The target is peptidyl-prolyl cis-trans isomerase from Salisediminibacterium halotolerans.

Target sequence: MKEMIVRIKGNVKHPITLDPGVWIFDDRRFTLDAFFSGDVSHVEHKEVKALGDAWDNQRKGLNPQSNQNIIHVDKKDLTENSLAVPLKPFLDNAALNDDAEFVHLMDGSGNGSTVTKQEAESGILAFSKEGRPLKDTGPVHFYFGDGSNEGEPITHIEVIEIV

Starting minibinder sequence: SPPIPPRQAARNIMEKAGSPEEAAQLAVLYARYNGPRYGELLLRELRRAARRHPEMRKALLFVAEILEEVVRELKAEQ

Predicted complex (target, then binder):
Amino acid sequence: MKEMIVRIKGNVKHPITLDPGVWIFDDRRFTLDAFFSGDVSHVEHKEVKALGDAWDNQRKGLNPQSNQNIIHVDKKDLTENSLAVPLKPFLDNAALNDDAEFVHLMDGSGNGSTVTKQEAESGILAFSKEGRPLKDTGPVHFYFGDGSNEGEPITHIEVIEIV
Amino acid sequence: SPPIPPRQAARNIMEKAGSPEEAAQLAVLYARYNGPRYGELLLRELRRAARRHPEMRKALLFVAEILEEVVRELKAEQ
């Protein structure tokens, strides 16, 4: 299995290595649908309410369809979300130096895109698409916080270099 | 880094998922990250958890059923 890691390095106090595979356990994770949708509150309200009520009700042995008045999907559709995390907490852990201004989002050959520090700090890293790791275009994709590249994320990111 | 041990991953899924649907999503995605052998171990731990938690048994077996299908797919891709 090819290694799916991302390195933060450069103009930082603490270079770090990120393992997107463990982000499924990160409380900060969210779906891309929720992030970009104007219905985030509606989907999130349903999911939040369903999370509390349905999980408790599921402990009584009901199948997911029988105790849900919300979702009419087969089991496979339930596992096809695209997931992301905010980038900023990891930049905070790396502790960017005071003079940091730009962030290079690069593949293993050093090719990539440059964004401002502010754009990176408001951005997100997607780590799955339709329930699958980003094996062909990963390890992560970057989306701007304002949604401006929703249809065309920055892909093939395995190095995040602060300059 | 190495994957989280399967028993701990099963506990994390039970703690972090807000629904059995989300638990299935997390289990499946983590198995796809770590391969079919890891997925088999995680499946075993979810079934073990179902035996230890009767109140969640059917929900955990639902998650295990979905994960089992994905593990079979991962094996066929080898």
């Amino acid at each position: 299995m090819k290694e799916m890691i991302v390195r933060i390095k450069g103009n930082v106090k603490h270079p770090i290595t990120l393992d997107p595979g463990v982000w499924i356990f990160d409380d900060r994770r969210f779906t891309l649908d929720a992030f970009f949708s104007g219905d985030v509150s509606h989907v999130e309200h349903k999911e939040v309410k369903a999370l509390g009520d349905a999980w408790d009700n599921q402990r009584k042995g009901l199948n997911p369809q029988s105790n849900q008045n919300i979702i009419h999907v087969d089991k496979k559709d339930l596992t096809e979300n695209s997931l992301a995390v905010p980038l900023k907490p990891f930049l905070d852990n790396a502790a960017l130096n005071d003079d940091a201004e730009f962030v290079h989002l690069m593949d293993g050959s050093g090719n990539g895109s440059t964004v401002t520090k502010q754009e990176a700090e408001s951005g997100i890293l997607a780590f799955s698409k339709e329930g699958r790791p980003l094996k062909d275009t990963g390890p992560v994709h970057f989306y701007f916080g304002d949604g401006s590249n929703e249809g065309e994320p920055i892909t093939h990111i395995e190095v995040i270099e602060i300059v | 880094s190495p994957p989280i041990p399967p028993r701990q991953a099963a506990r994390n899924i039970m703690e972090k998922a807000g629904s059995p649907e989300e638990a299935a999503q997390l289990a499946v995605l983590y198995a796809r990250y770590n391969g079919p052998r890891y997925g088999e171990l995680l499946l075993r731990e979810l079934r073990r958890a179902a035996r230890r938690h009767p109140e969640m048994r059917k929900a955990l077996l639902f998650v295990a059923e979905i994960l089992e299908e994905v593990v079979r797919e991962l094996k066929a891709e080898q």

Structures and outcomes here are computed rather than measured, with each mutation's effect inferred from the predicted interface.

## Gln25→Arg

For the binder in complex with the target, Gln25→Arg is predicted to be a strongly affinity-reducing change. Gln25, in the binder's second helix, rests against target Thr79 and hydrogen-bonds to Asn81. With arginine there, the binder cannot be placed reliably, perhaps because a long, positive side chain fits poorly where a neutral amide sat. The starting design remains the current lead.

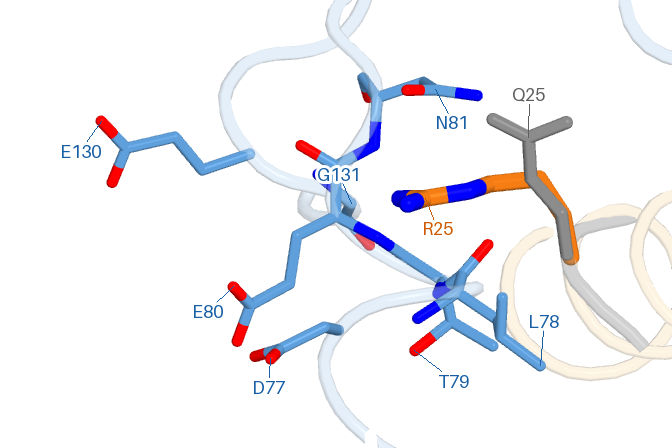
Gln25→Arg overlaid on the earlier pose near target Thr79 and Asn81, with the old side chain gray, the new one orange and target residues blue. Only one of the repeated predictions is pictured each time, with dashes for its possible hydrogen bonds; the text counts only contacts that most of the models share.

## Pro2→Ser

Pro2→Ser: a worse binder than the current lead, by prediction. Pro2 lies in the binder's N-terminal loop and makes no consistent contact with the target, yet the mutant's binding mode is uncertain. Proline restricts the backbone more than serine does, but the contacts do not explain the result. Proline stays.

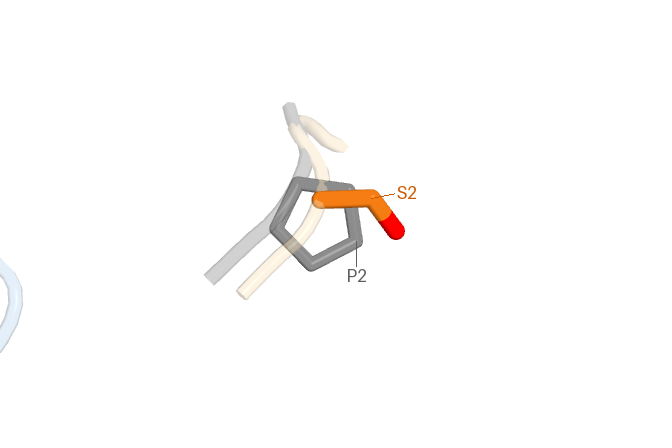
Pro2→Ser overlaid on the earlier pose, with no target residue near enough to draw.

## Tyr33→Leu

For binding to the target, Tyr33→Leu is predicted to be highly detrimental. Binder Tyr33, in helix 2, lies against target Met4, Pro20, Gly21 and Pro133 and hydrogen-bonds to the backbone of Phe127. The mutant has no well-defined docking position. Leucine is hydrophobic but offers neither a flat ring for the prolines nor a hydroxyl for the backbone, and either loss could matter. The mutation is dropped.

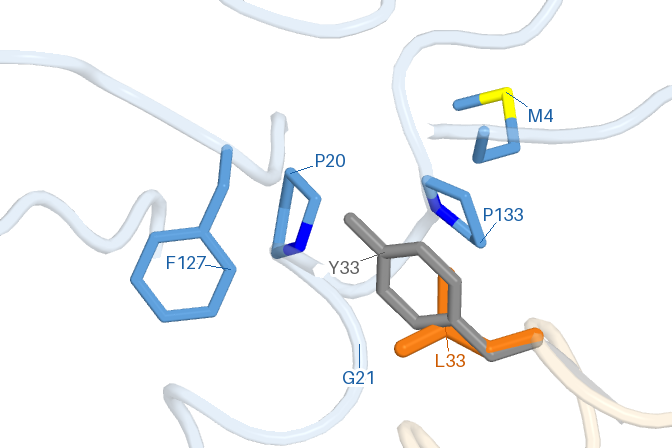
Tyr33→Leu overlaid on the earlier pose, among target Met4, Pro20, Gly21, Phe127 and Pro133.

## Lys16→Asp

The Lys16→Asp mutant is expected to have far lower affinity than the current lead. Lys16, in the binder's first helix, forms a salt bridge with target Asp27 and a backbone hydrogen bond to target Arg29. No reliable complex emerges with aspartate, which probably turns the attraction to Asp27 into repulsion. Lysine is kept.

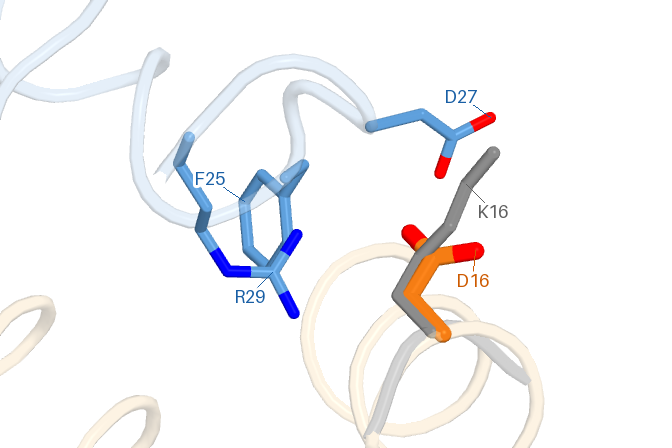
Lys16→Asp overlaid on the earlier pose, beside target Phe25, Asp27 and Arg29.

## Glu21→Lys

Glu21→Lys: a much worse predicted binder. In the current lead, Glu21 of helix 2 touches target Leu78, whereas the mutant's position on the target is unresolved. Glu21 has no salt bridge to the target to lose, so its contacts leave the cost of this charge reversal unexplained. The current lead is unchanged.

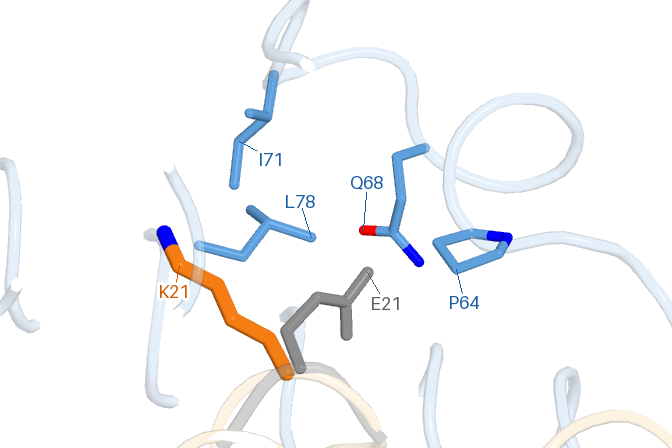
Glu21→Lys overlaid on the earlier pose, near target Pro64, Gln68, Ile71 and Leu78.

## Gln25→Asn

For binding to the target, Gln25→Asn is computed to be about neutral. Asparagine keeps the packing against target Thr79 and trades the hydrogen bond to Asn81 for bonds to the backbone of Leu78 and Thr79. Elsewhere, binder Lys58 gains a hydrogen bond to the backbone of target Gln68. The target loop around Thr79 seems able to accept a neutral amide of either length. With no clear gain, the current lead keeps glutamine.

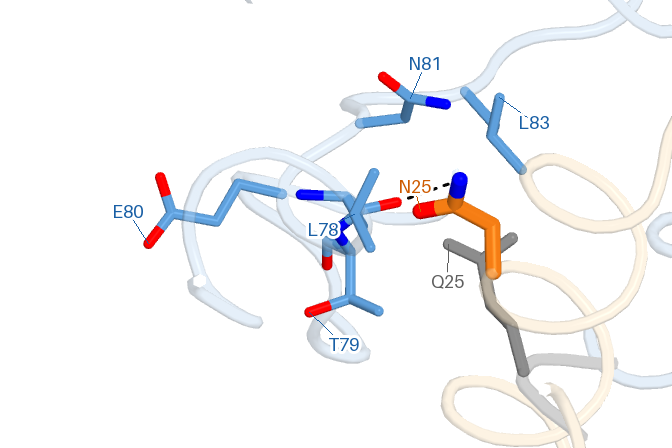
Gln25→Asn beside target Leu78, Thr79 and Asn81.

## Leu29→Ile

In the modelled complex, Leu29→Ile is a sharply affinity-reducing change. Binder Leu29 projects from helix 2 against target Ile24, Ser128, Arg132 and Pro133, and the mutant cannot be docked with confidence. Isoleucine has the same size and a similarly nonpolar character but branches closer to the backbone, which suggests that shape matters at this site. Leucine stays.

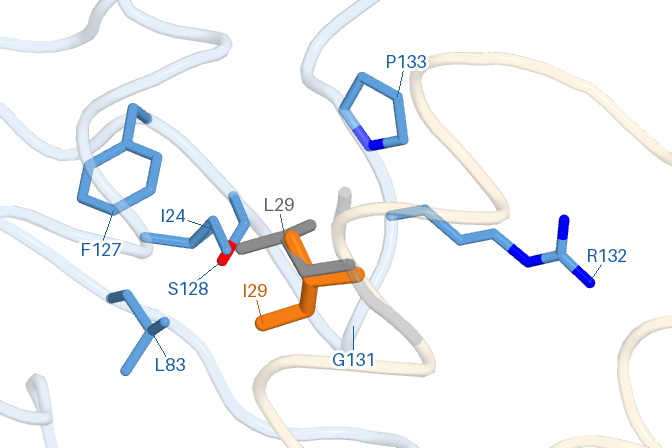
Leu29→Ile among target Ile24, Ser128, Arg132 and Pro133.

## Lys16→Glu

Lys16→Glu: a far worse binder in the prediction. The current lead's salt bridge to target Asp27 needs a positive partner, and this mutant has no dependable binding mode. Glutamate reaches farther than aspartate and also fares badly, so extra length does not appear to make up for a negative charge. It is not carried forward.

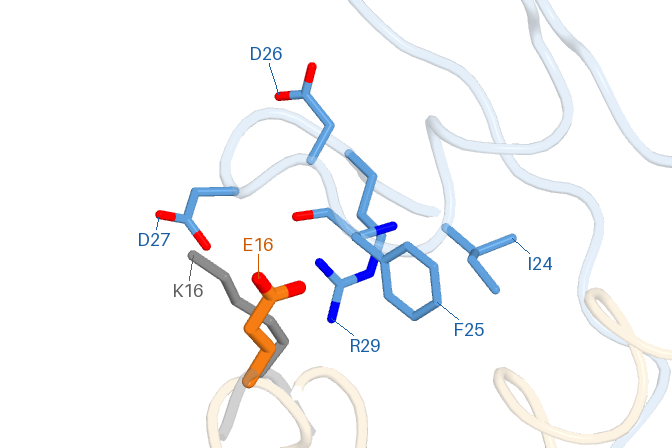
Lys16→Glu overlaid on the earlier pose, near target Phe25, Asp26, Asp27 and Arg29.

## Leu29→Glu

For predicted binding to the target, Leu29→Glu is severely detrimental. Leucine's fit against target Ile24, Ser128, Arg132 and Pro133 gives way to an uncertain complex. Although Arg132 could in principle pair with an acid, the cost of burying a carboxylate beside Ile24 and Pro133 probably outweighs that attraction. The current lead keeps Leu29.

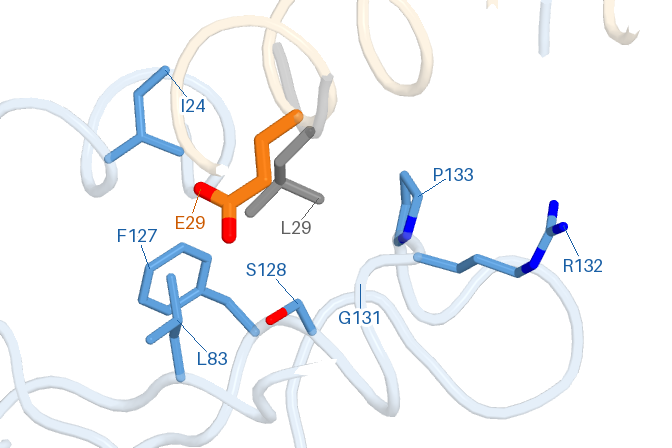
Leu29→Glu overlaid on the earlier pose, among target Ile24, Ser128, Arg132 and Pro133.

## Lys16→Tyr

For the binder in complex with the target, Lys16→Tyr is computed to reduce affinity greatly. Tyrosine cannot replace the salt bridge to target Asp27, and the binder's placement becomes doubtful. Since an uncharged ring fares badly along with both acids, loss of the positive charge is a likelier common cause than repulsion alone. Lysine is retained.

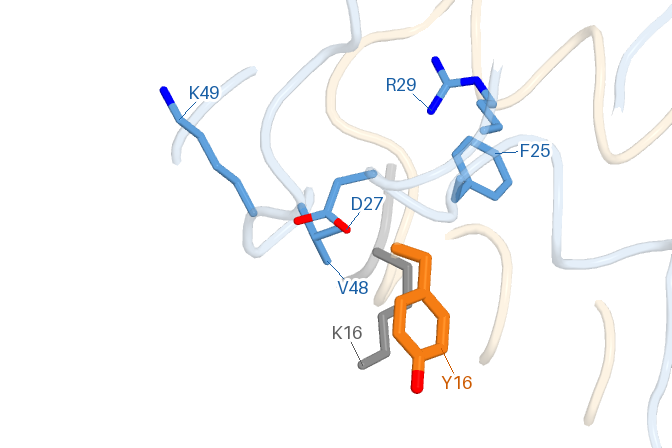
Lys16→Tyr near target Phe25, Asp27, Arg29, Val48 and Lys49.

## Gln25→Lys

Gln25→Lys: a much weaker binder, as modelled. Glutamine engages target Thr79 and Asn81, while lysine yields no trustworthy arrangement of the two proteins. Taken with arginine and asparagine, this suggests that the site suits a neutral amide, which can both donate and accept hydrogen bonds, and disfavors long cations. Glutamine stays.

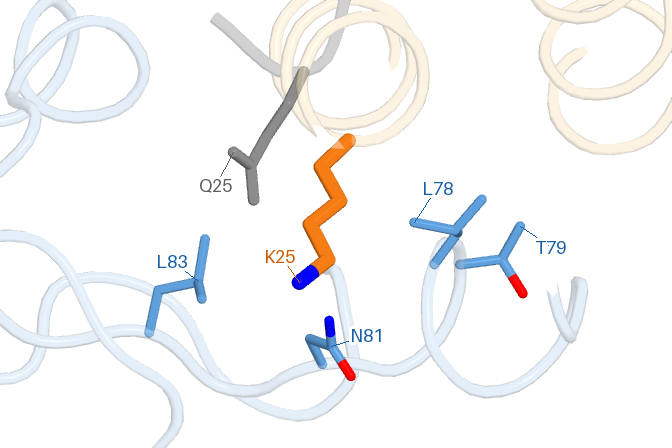
Gln25→Lys beside target Leu78, Thr79, Asn81 and Leu83.

## Tyr33→Arg

For binding to the target, Tyr33→Arg is expected to be very detrimental. Tyrosine's packing around target Pro20 and Pro133 and its bond to the Phe127 backbone give way to a poorly defined complex. Arginine can donate hydrogen bonds and leucine can pack, but neither substitutes, so the site may need tyrosine's combination of ring and hydroxyl. The mutation is set aside.

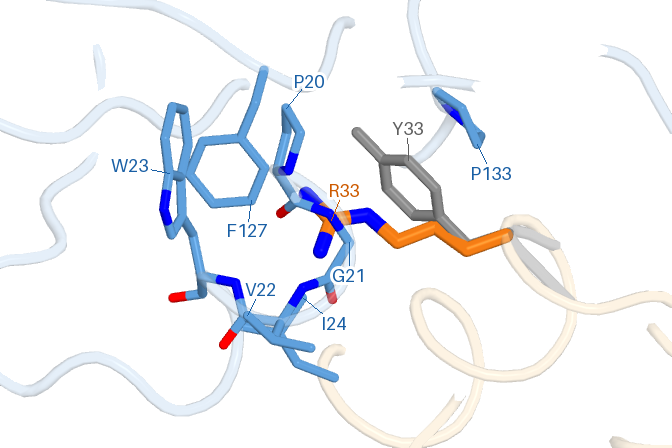
Tyr33→Arg overlaid on the earlier pose, among target Pro20, Gly21, Ile24, Phe127 and Pro133.

## Ser19→Asn

In the predicted complex, Ser19→Asn is a strongly affinity-enhancing change. Ser19, in the loop between the binder's first two helices, only grazes target Leu51 and Trp55, and asparagine merely brushes Trp55. The larger shifts are elsewhere. Binder Ala9, Lys16 and Leu26 all gain contact with target Phe25, while binder Tyr30 loses target Gly21 and Ile24, and binder Tyr33 loses target Met4.

The residue's own contacts do not explain the gain. Asparagine may favor a loop conformation that settles the neighboring helices around Phe25. This mutant becomes the current lead.

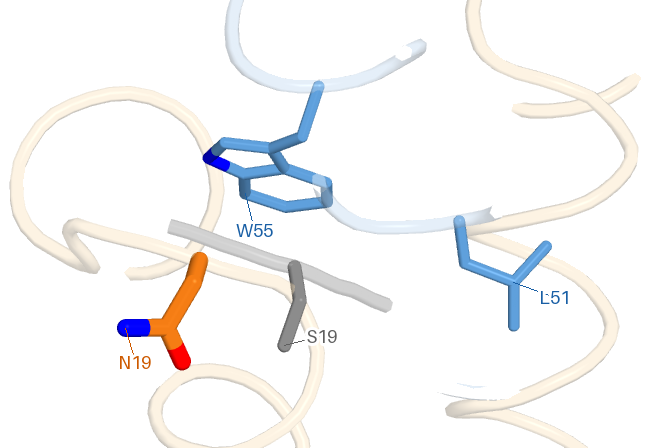
Ser19→Asn near target Leu51 and Trp55.

## Tyr30→Trp

Tyr30→Trp: a better predicted binder than the current lead. With Asn19 in place, Tyr30 in binder helix 2 meets only target Phe25, whereas tryptophan reaches both Ile24 and Phe25. Binder Lys58 also comes against target Gln68, and binder Ile4 loses touch with target Val22. The larger indole ring plausibly covers more of this hydrophobic patch. The current lead now carries both Ser19→Asn and Tyr30→Trp.

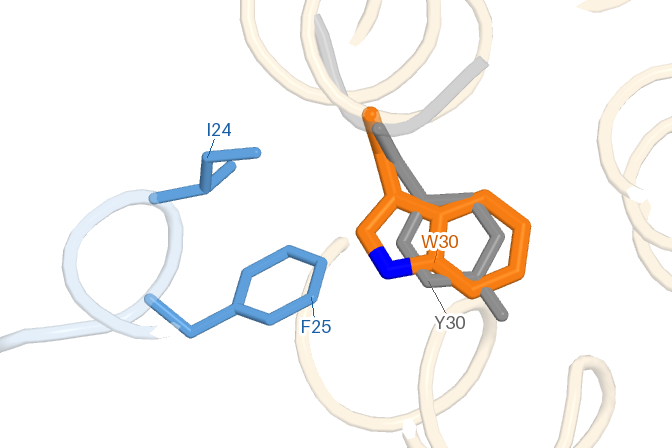
Tyr30→Trp beside target Ile24 and Phe25.

## Glu22→Asp

For binding to the target, Glu22→Asp is predicted to be detrimental. Glu22, in binder helix 2, forms a salt bridge with target Arg29. Aspartate keeps it, and binder Gln25 gains packing against target Thr79, so no lost contact accounts for the decline. The shorter side chain may make the bridge with poorer geometry, or aspartate's lower helix propensity may count against it. The current lead keeps glutamate.

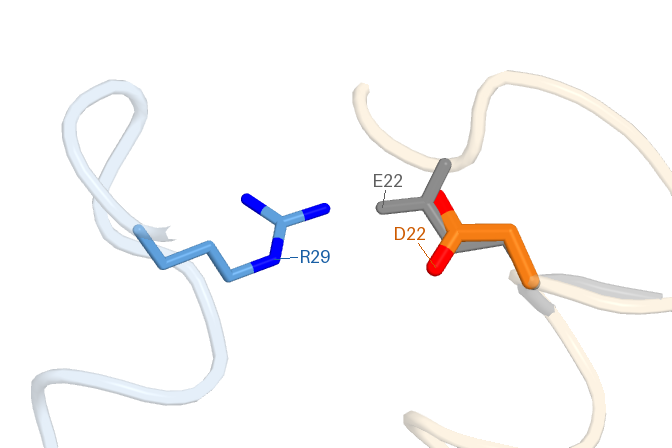
Glu22→Asp beside target Arg29.

## Leu26→Phe

For the binder in complex with the target, Leu26→Phe is modelled as an affinity-reducing change. At this helix 2 position, both side chains lie against target Ile24, Phe25 and Arg29. Binder Pro3 and Ile4 gain contact with target Val22, but binder Lys16 loses its backbone hydrogen bond to target Arg29, and binder Lys58 parts from target Gln68. The bulkier ring may shift how the binder sits, at the expense of more useful contacts. Leucine is kept.

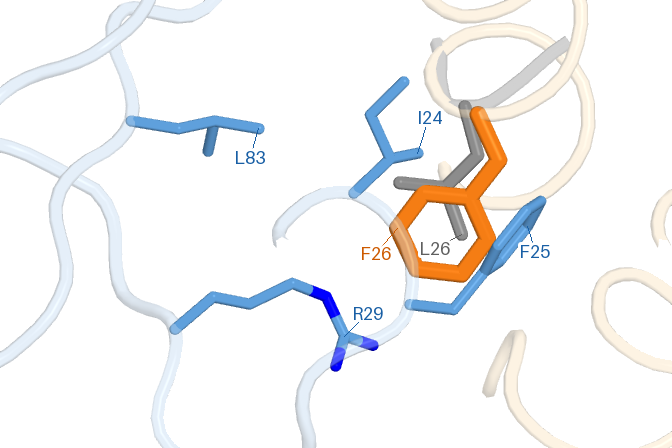
Leu26→Phe among target Ile24, Phe25, Arg29 and Leu83.

## What the predictions favor

The best design combines Ser19→Asn and Tyr30→Trp. Its interface is modelled with confidence, and it is predicted to bind far better than the starting design.

Final sequence: SPPIPPRQAARNIMEKAGNPEEAAQLAVLWARYNGPRYGELLLRELRRAARRHPEMRKALLFVAEILEEVVRELKAEQ

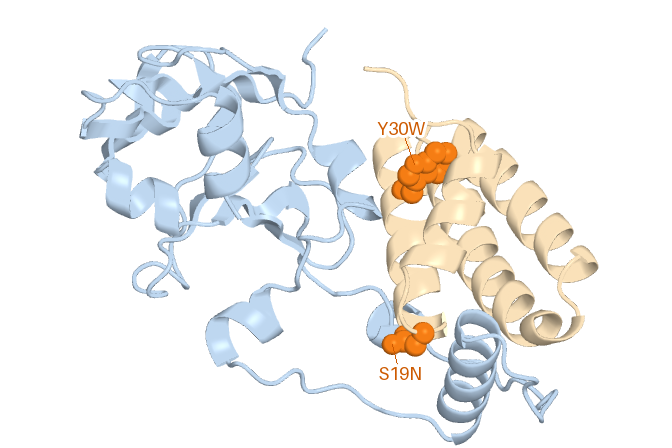
The final complex, with the target pale blue, the binder pale orange and the side chains from Ser19→Asn and Tyr30→Trp as orange spheres.

The predictions favor nonpolar cover for target Ile24 and Phe25, supplied by binder helix 2 with help from helix 1. On the binder, that means leucine at 26 and 29, tryptophan at 30, and tyrosine at 33, which also meets target Pro133 and hydrogen-bonds to the Phe127 backbone. Asparagine is preferred to serine at binder position 19, probably for an indirect effect. Binder Met56, Ala59, Leu60 and Phe62 in helix 4 cover another patch, around target Leu51 and Trp55, though no mutation tests them.

Among the binder's polar positions, the predictions favor lysine at 16 for target Asp27, glutamate at 22 for target Arg29, and a neutral amide at 25 for the target stretch from Leu78 to Asn81. They argue against an acid or tyrosine at binder position 16, lysine at 21, a long cation at 25, an acid at 29, leucine or arginine at 33, and serine at 2. Even Leu29→Ile, Glu22→Asp and Leu26→Phe lower predicted binding, so side-chain shape and length appear to matter alongside chemical class.